Target, a glycerol operon regulatory protein from Actinomycetota: MARTGRPAVRQVESVQRAISVLDVLAEAGADLGTSEIARRTGVNVSTVSRLLATLVQGGLLQYVPATGRYRMGVRILQLASAARESLDLRDLARPHLEDLAAGTGETATLSMPGEHHVSTVDVVTSDASVRSVAAIGFTSAPHATAVGKVYLAWGGTRPDGDPVAFTEHTITDPALLEQELRRITEQGWAEAVREREPELSAIAVPVLDSAGRLAAVLGVQGPSTRFTSEAMRAAVRLLRERAGLIGSVV

Starting minibinder, 63 residues: MSREEAEEAFWRAFAAALREKRFSLKRRLEERGVSPPRARRILRRFLQREYGRYREEKERLFG

Backbone model:
């Protein structure tokens, strides 16, 4: 069955509000009641009550009957344990990102593959005033970025629907994309020249663990006028070096 | 051998040695009963020092 809806480009408000409730409780360092949570979050009491009930149902909060107040639930500890492994990789990779940014003069990124997405989890810019457009977060259009194409080439899940054409250079034909992904697997890196944005070029390489599984993706990106074809080829060598060093210990 | 080939041989050799050093350290920490959280911190610090040493050696050899 084909999906025909547009991709979501806005955050879900009810989720943002639930995150705010969690933040307020973390900052307080004490149990809080419904009225106090509503005041601190700026969300009306009836909405907060429903959010609290949902969060308690999900184990993220705990209701304390003796006081009528709320605190962090046990599932928070379970989620934190799961997250620790990816944070260890981020810390491990950070000096390599710094060296990549310094050595290329561009922006270095670390991205993590998930079941249905790839997300950038760390970004290091060079000492240049030009800011990278790279952002922490999900890659919504993996076909159009170097990082996304590495993710797809190593077995990542393709989004439902037709690929969006962001520029005249974006690969949208399924057969051509399949050819591109095979080439990426064979050569060991991906490039995206002006495919996501008209002035952005990028190179990415896989970080593979000892079993050959994709543990992460390293990337370098910059303005197409500065990050030339020659610079990108030099960046491939640096990226493969750092990916190999990281992969040896994951 | 070209400079590029020599640089690749160097980082591959360093990576292979690092893999073995990491496994050896991890095993010693387990034998001493070090808790998993503490072992991860010790291993992370070890790897950070090794990357510093890598950077110094690479500069010495290849300028």
């Amino acid at each position: 069955m084909a999906r025909t809806g547009r991709p979501a480009v806005r955050q879900v408000e009810s989720v943002q509000r639930a995150i705010s409730v969690l933040d307020v409780l973390a900052e307080a360092g004490a149990d809080l009641g419904t009225s106090e949570i509503a005041r601190r979050t700026g969300v009306n009491v009836s909405t907060v009550s429903r959010l609290l009930a949902t969060l308690v149902q999900g184990g993220l909060l705990q209701y304390v009957p003796a006081t009528g107040r709320y605190r962090m639930g046990v599932r928070i500890l379970q989620l934190a344990s799961a997250a620790r492994e990816s944070l260890d990789l981020r810390d491990l990779a950070r000096p390599h990102l710094e060296d990549l940014a310094a050595g290329t003069g561009e922006t270095a990124t670390l991205s993590m593959p998930g079941e249905h997405h790839v997300s950038t989890v760390d970004v290091v810019t060079s000492d240049a005033s030009v800011r990278s457009v790279a952002a922490i977060g999900f890659t919504s259009a993996p076909h159009a970025t170097a990082v996304g194409k590495v993710y797809l080439a190593w077995g990542g899940t393709r989004p439902d629907g037709d690929p969006v054409a962001f520029t005249e250079h974006t690969i949208t034909d399924p057969a051509l994309l399949e050819q591109e992904l095979r080439r990426i697997t064979e050569q060991g890196w991906a490039e995206a020249v002006r495919e996501r944005e008209p002035e952005l070029s990028a190179i990415a390489v896989p970080v593979l663990d000892s079993a050959g599984r994709l543990a992460a993706v390293l990337g370098v990106q910059g303005p197409s006028t500065r990050f030339t074809s020659e610079a990108m080829r030099a960046a491939v060598r640096l990226l493969r070096e750092r990916a190999g060093l990281i992969g040896s210990v994951v | 051998m070209s400079r590029e080939e020599a640089e690749e041989a160097f980082w591959r050799a360093f990576a292979a040695a690092l893999r073995e050093k990491r496994f050896s350290l991890k095993r010693r920490l387990e034998e001493r009963g070090v808790s998993p959280p503490r072992a991860r911190r010790i291993l992370r610090r070890f790897l950070q020092r090794e990357y510093g040493r890598y950077r110094e050696e690479k500069e010495r050899l290849f300028g």

The site was mostly helical and drew on two stretches of the target, R84 to D99 and R237 to V250, where charged side chains accompanied the hydrophobic L92, L245 and V249. The binder faced it with helices 1 and 2. Below, residues numbered 63 or lower are the binder's, and all higher numbers are the target's. All structures and binding effects here were computed, and none was measured. Each mutant was made from, and compared with, the incumbent, meaning the best design up to that point.

Basically, A15N/Y51V pushed predicted binding far downward. In the starting design, A15 on helix 1 rested against target L245, and Y51 on helix 2 lay against target H96. The mutant could not be placed reliably on the target. Asparagine may have been too large or polar beside the leucine, and valine too short to replace the ring, but the two effects were not separated.

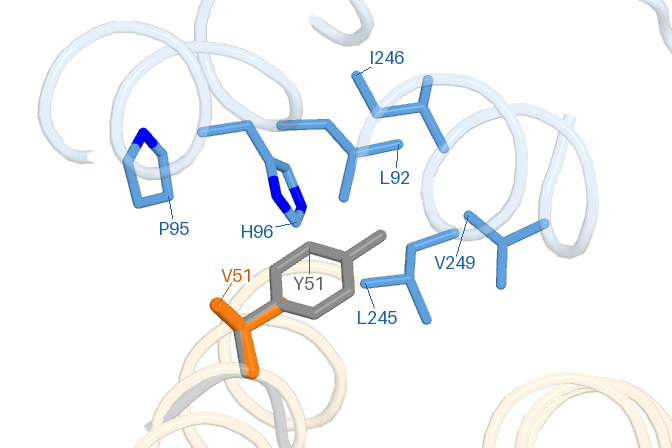
Y51V overlaid on the incumbent's pose near target L92, H96 and L245, with the old side chain gray, the new one orange and target residues blue. Throughout, dashed lines are the polar contacts of just the one model drawn; the text follows the consensus of the predictions, so the two can differ.

As for A15S/R40E, the binder ended up binding far worse in the prediction, with no dependable pose. Serine added a hydroxyl where alanine had met L245. R40 on helix 2 had formed a salt bridge with target D88 while leaning on the like-charged R84. Glutamate might have suited R84, but it would also have faced the acidic D88.

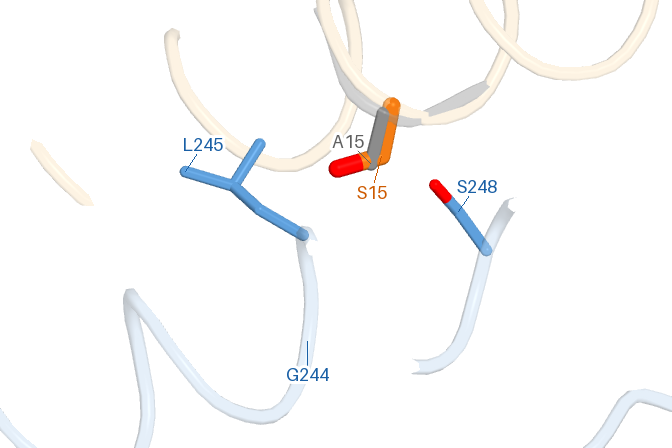
A15S overlaid on the incumbent's pose, with target G244, L245 and S248.

Benchmarked against the incumbent, E4Q/L18I ranked far lower for predicted binding. On helix 1, E4 had paired with target R237 and L18 had touched target V249. The mutant's placement was uncertain. Glutamine removed the charge behind the salt bridge, and isoleucine moved a branch closer to the backbone, so either seemingly mild substitution could have spoiled the fit.

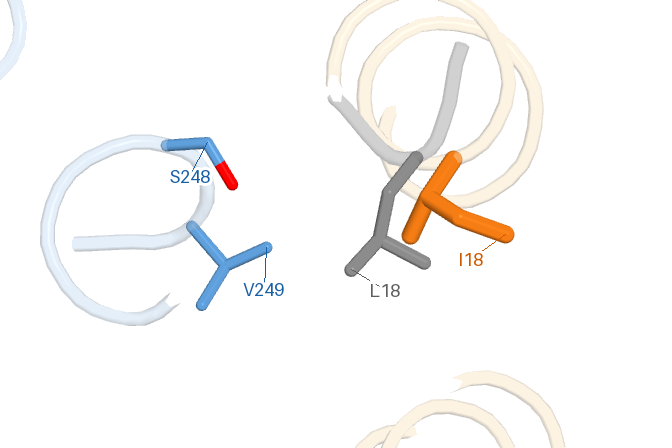
L18I overlaid on the incumbent's pose, beside target S248 and V249.

E4D/Y54V — predicted call: far worse. Y54 on helix 2 had hydrogen-bonded to target E241 and lain against both E241 and L245. Valine offered neither the hydroxyl nor the reach, while aspartate at position 4 kept the charge for R237 on a shorter arm. No trustworthy pose emerged to show which shortening mattered more.

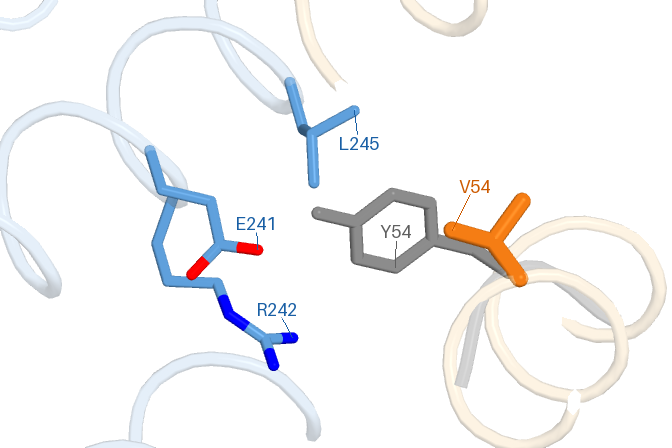
Y54V overlaid on the incumbent's pose, with target E241, R242 and L245.

The verdict on P37E/R55K was improved predicted binding, and this mutant became the incumbent. Both substitutions lay in helix 2. Lysine kept the salt bridge that R55 had made with target D99, and position 37 had no lasting target contact before or after. Elsewhere, Y51 gained a contact with target P95. Replacing proline may have steadied the helix, or lysine may have fitted better beside D99; neither was tested alone.

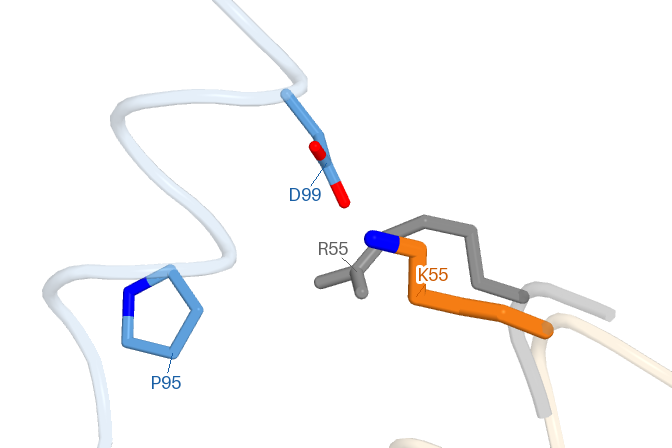
R55K with target P95 and D99.

R12P/Y51N basically drove modelled binding steeply downward. In the new incumbent, Y51 touched P95 and H96 and hydrogen-bonded to target D99 and R242, a span that asparagine was unlikely to cover. Removing R12 took a positive charge away from target R240, but proline probably disturbed helix 1. The mutant had no convincing placement.

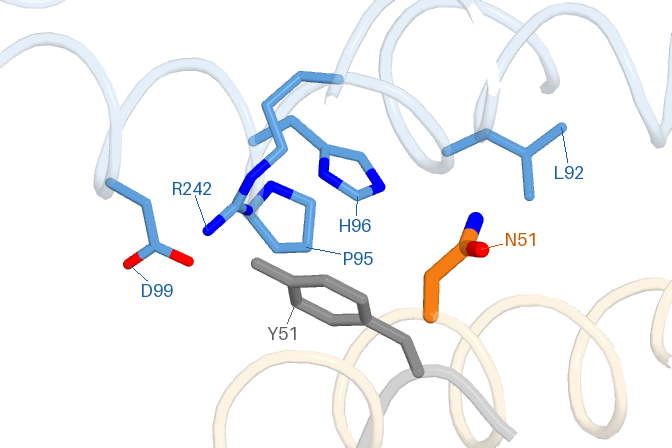
Y51N among target L92, P95, H96, D99 and R242.

As for L47Y/K58W, the binder was predicted to end up binding far worse. L47 on helix 2 had contacted V249, and K58 on the same helix had formed a salt bridge with E241, close to the like-charged R242. The bulky aromatics may have crowded the interface, and tryptophan could not keep the ion pair. The pose was too uncertain to check either idea.

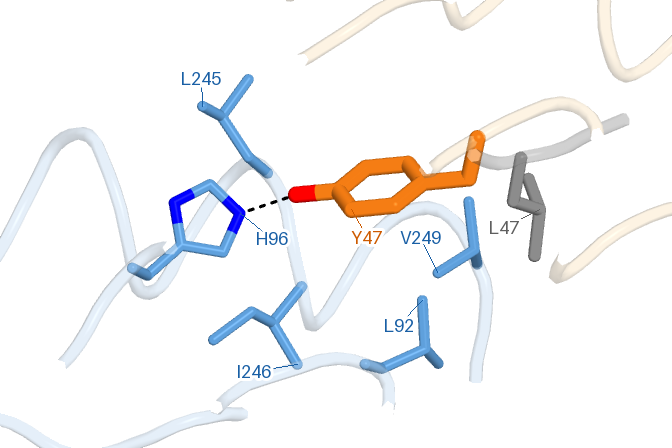
L47Y with target L92, H96, L245, I246 and V249.

Set against the incumbent, R22P/K55G ranked far lower for computed binding and lacked a reliable pose. R22 on helix 1 had touched V249 and hydrogen-bonded to its backbone, while K55 had paired with D99. Neither replacement could supply those polar contacts, and both proline and glycine tend to destabilize helices.

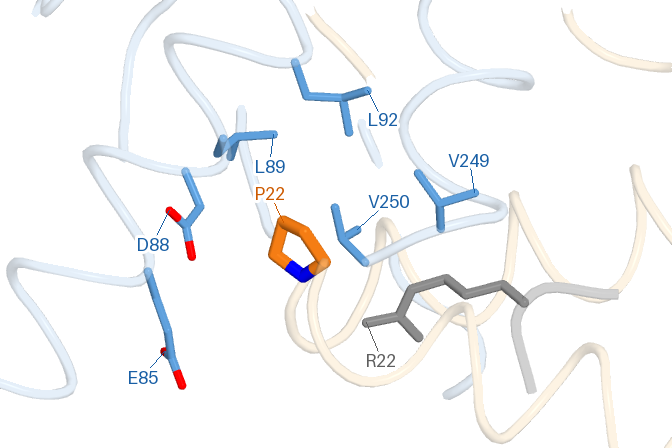
R22P overlaid on the incumbent's pose, near target D88, L92, V249 and V250.

A15S/R40T — computed call: far worse. R40 still leaned on R84 in this incumbent, though without the D88 salt bridge. Threonine removed the like charge but also the long side chain, and no clear pose resulted. Both mutants carrying A15S had fared badly, which suggested that a hydroxyl was unwelcome by L245, yet both had also lost R40.

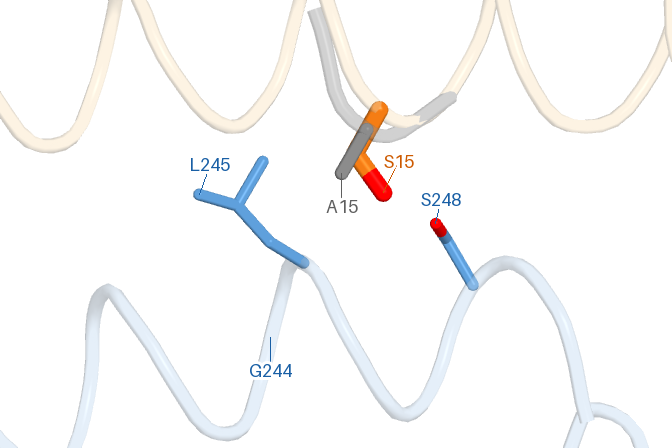
A15S superimposed on the incumbent's pose, next to target G244, L245 and S248.

For R22Y/R45E, the verdict was improved predicted binding, and both substitutions were carried forward. Y22 gave up arginine's hydrogen bond to the V249 backbone but stayed against that residue, and the neighboring binder residue F23 now touched it too. An aromatic pair plausibly covered the valine better. Position 45 on helix 2 made no persistent target contact in either form, although an indirect benefit from reversing its charge remained possible.

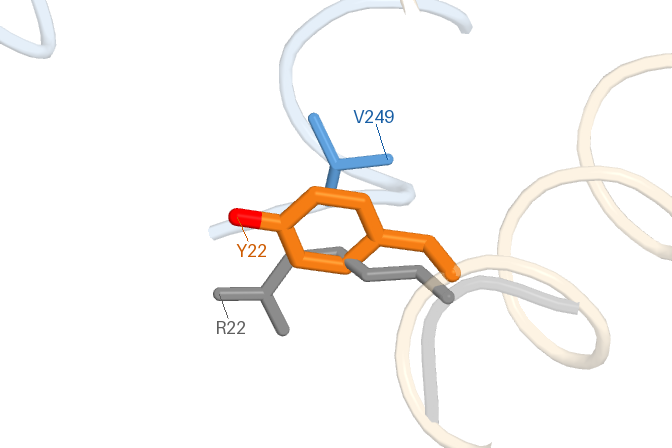
R22Y beside target V249.

Basically, L18A/K58I sent expected binding sharply downward. Alanine cut away most of the side chain that had met V249, and isoleucine removed the charge that had paired with E241. The mutant could not be positioned with confidence. Any relief from repulsion between K58 and R242 was apparently too small to offset these losses.

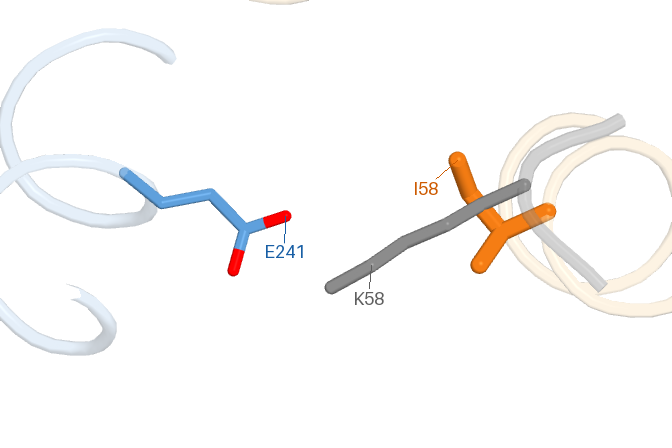
K58I overlaid on the incumbent's pose, with target E241.

As for R40E/L47R, the binder ended up with far worse modelled binding and no settled placement. Arginine put a charge where L47 had made a hydrophobic contact with V249, probably a costly place to shed water. Glutamate at position 40 could in principle have attracted R84, which the old arginine had touched, but it did not rescue the pair.

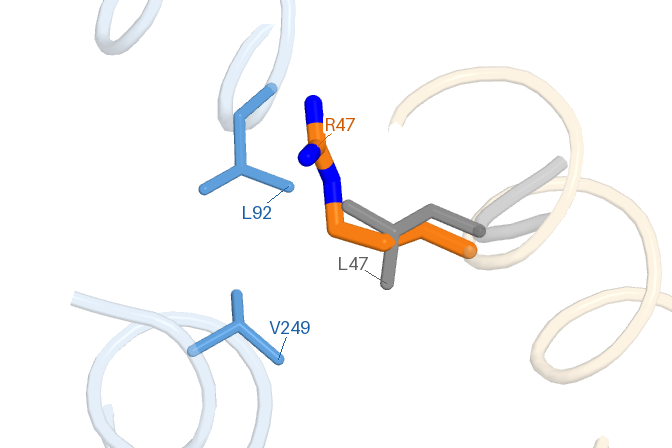
L47R overlaid on the incumbent's pose, with target L92 and V249.

Benchmarked against the incumbent, L18V/Y22H ranked lower for predicted binding. Both positions faced V249 from helix 1. The shorter V18 only grazed it, whereas H22 kept the contact with a smaller, more polar ring. Thinner hydrophobic cover of V249 was a likely cause, though the share due to each substitution was unknown.

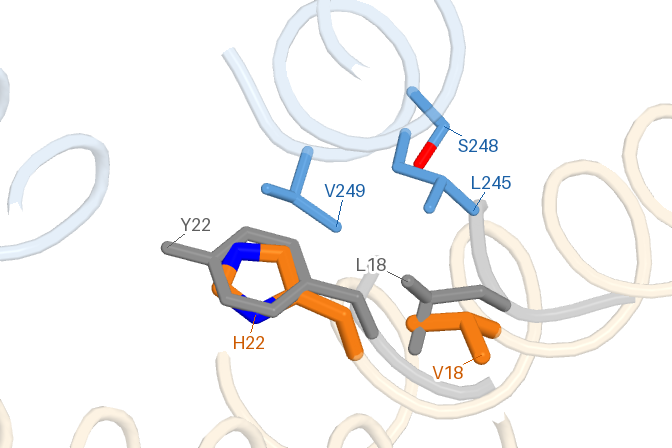
L18V/Y22H with target L245, S248 and V249.

E8R/K58Y — predicted call: far worse. E8 on helix 1 had formed a salt bridge with target R240, so arginine put a like charge in place of a complementary one. Tyrosine at position 58 gave up the ion pair with E241, and no credible pose remained. Every replacement of K58 had accompanied a large drop, but always alongside another substitution.

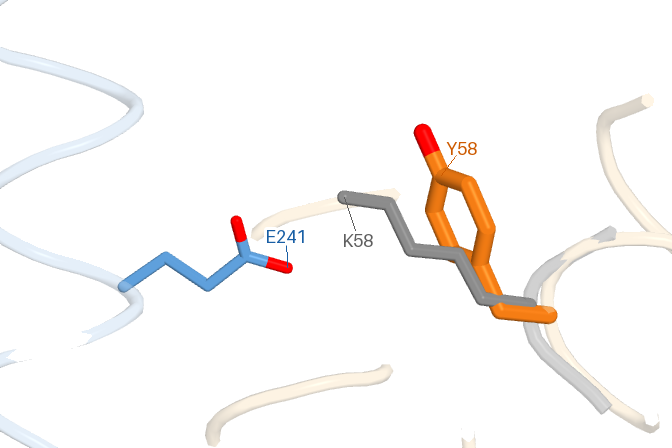
K58Y overlaid on the incumbent's pose, beside target E241.

The verdict on S24E/Y51F was reduced binding in the prediction. Position 24 on helix 1 had no stable target contact either way. F51 kept the contact with H96 and added one with L92, and K58 no longer sat close to R242. These contacts did not explain the decline. The lost hydroxyl may have mattered, but Y51 made no steady hydrogen bond to the target in this incumbent, and S24E could have acted indirectly.

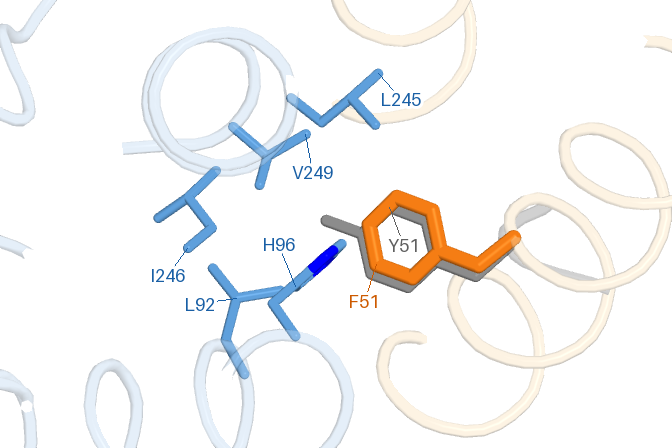
Y51F among target L92, H96, L245, I246 and V249.

Basically, E8Y/K55N pushed computed binding a long way down. Y8 lost the salt bridge with R240 and found no lasting partner, while N55 traded the salt bridge with D99 for hydrogen bonds to D99 and R242. Elsewhere, E4 let go of R237. Binder W11 left R240, touched L245 and hydrogen-bonded to the E241 backbone, and L47 reached L92. The binder seemed to have shifted, with the new contacts failing to make up for the lost ion pairs.

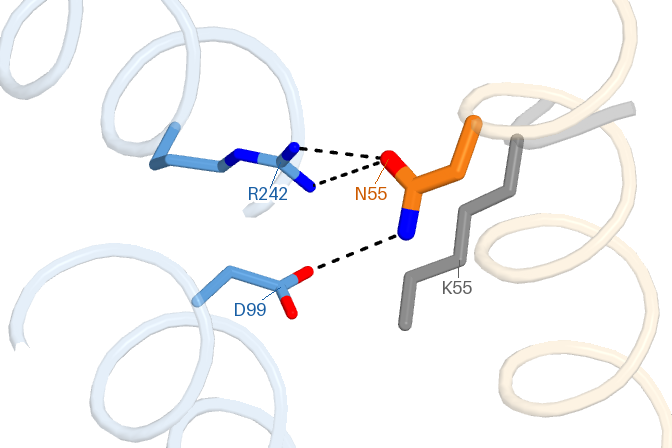
K55N with target D99 and R242.

The best design overall carried R22Y/P37E/R45E/R55K. It ranked far above the start for predicted binding, and its interface was modelled with confidence.

Final sequence: MSREEAEEAFWRAFAAALREKYFSLKRRLEERGVSPERARRILREFLQREYGRYKEEKERLFG

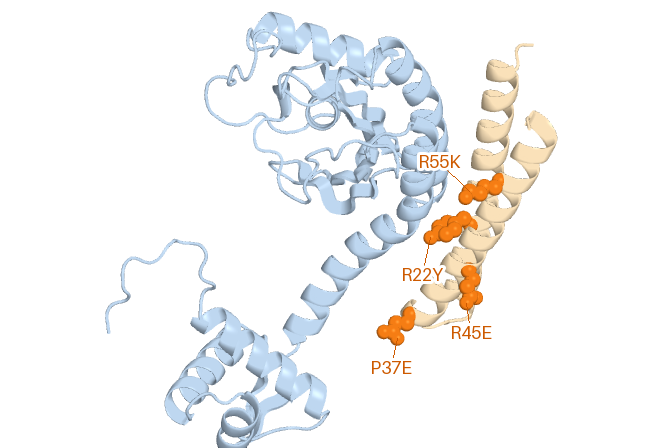
The whole final complex, with the target pale blue, the binder pale orange and side chains that differ from the start as orange spheres.

The predictions favored a binder that covered target V249 with hydrophobic side chains: leucines at 18 and 47, and aromatic rings at 22 and 23. Other large rings lay along the target helices, with W11 against R240, E241 and G244, Y51 against H96, and Y54 against L245 while hydrogen-bonding to E241. Tyrosine was the best-supported choice at 51. Alanine remained the safest choice at 15, although its contact with L245 was absent from the final model.

Around this core, the favored design matched the target's charges. Glutamates at 4 and 8 met R237 and R240, while R44, K55 and K58 met D91, D99 and E241, respectively. R19 rested on S248, and R40 on R84 despite their shared charge. Because substitutions came in pairs, and W11, R19, F23 and R44 were never varied, the preferences at single positions remained inferences. On that footing, the predictions argued against shortening the hydrophobic side chains or adding charge around V249, replacing interface tyrosines with small residues, neutralizing or reversing salt-bridge partners, and putting proline or glycine into the contacting helices.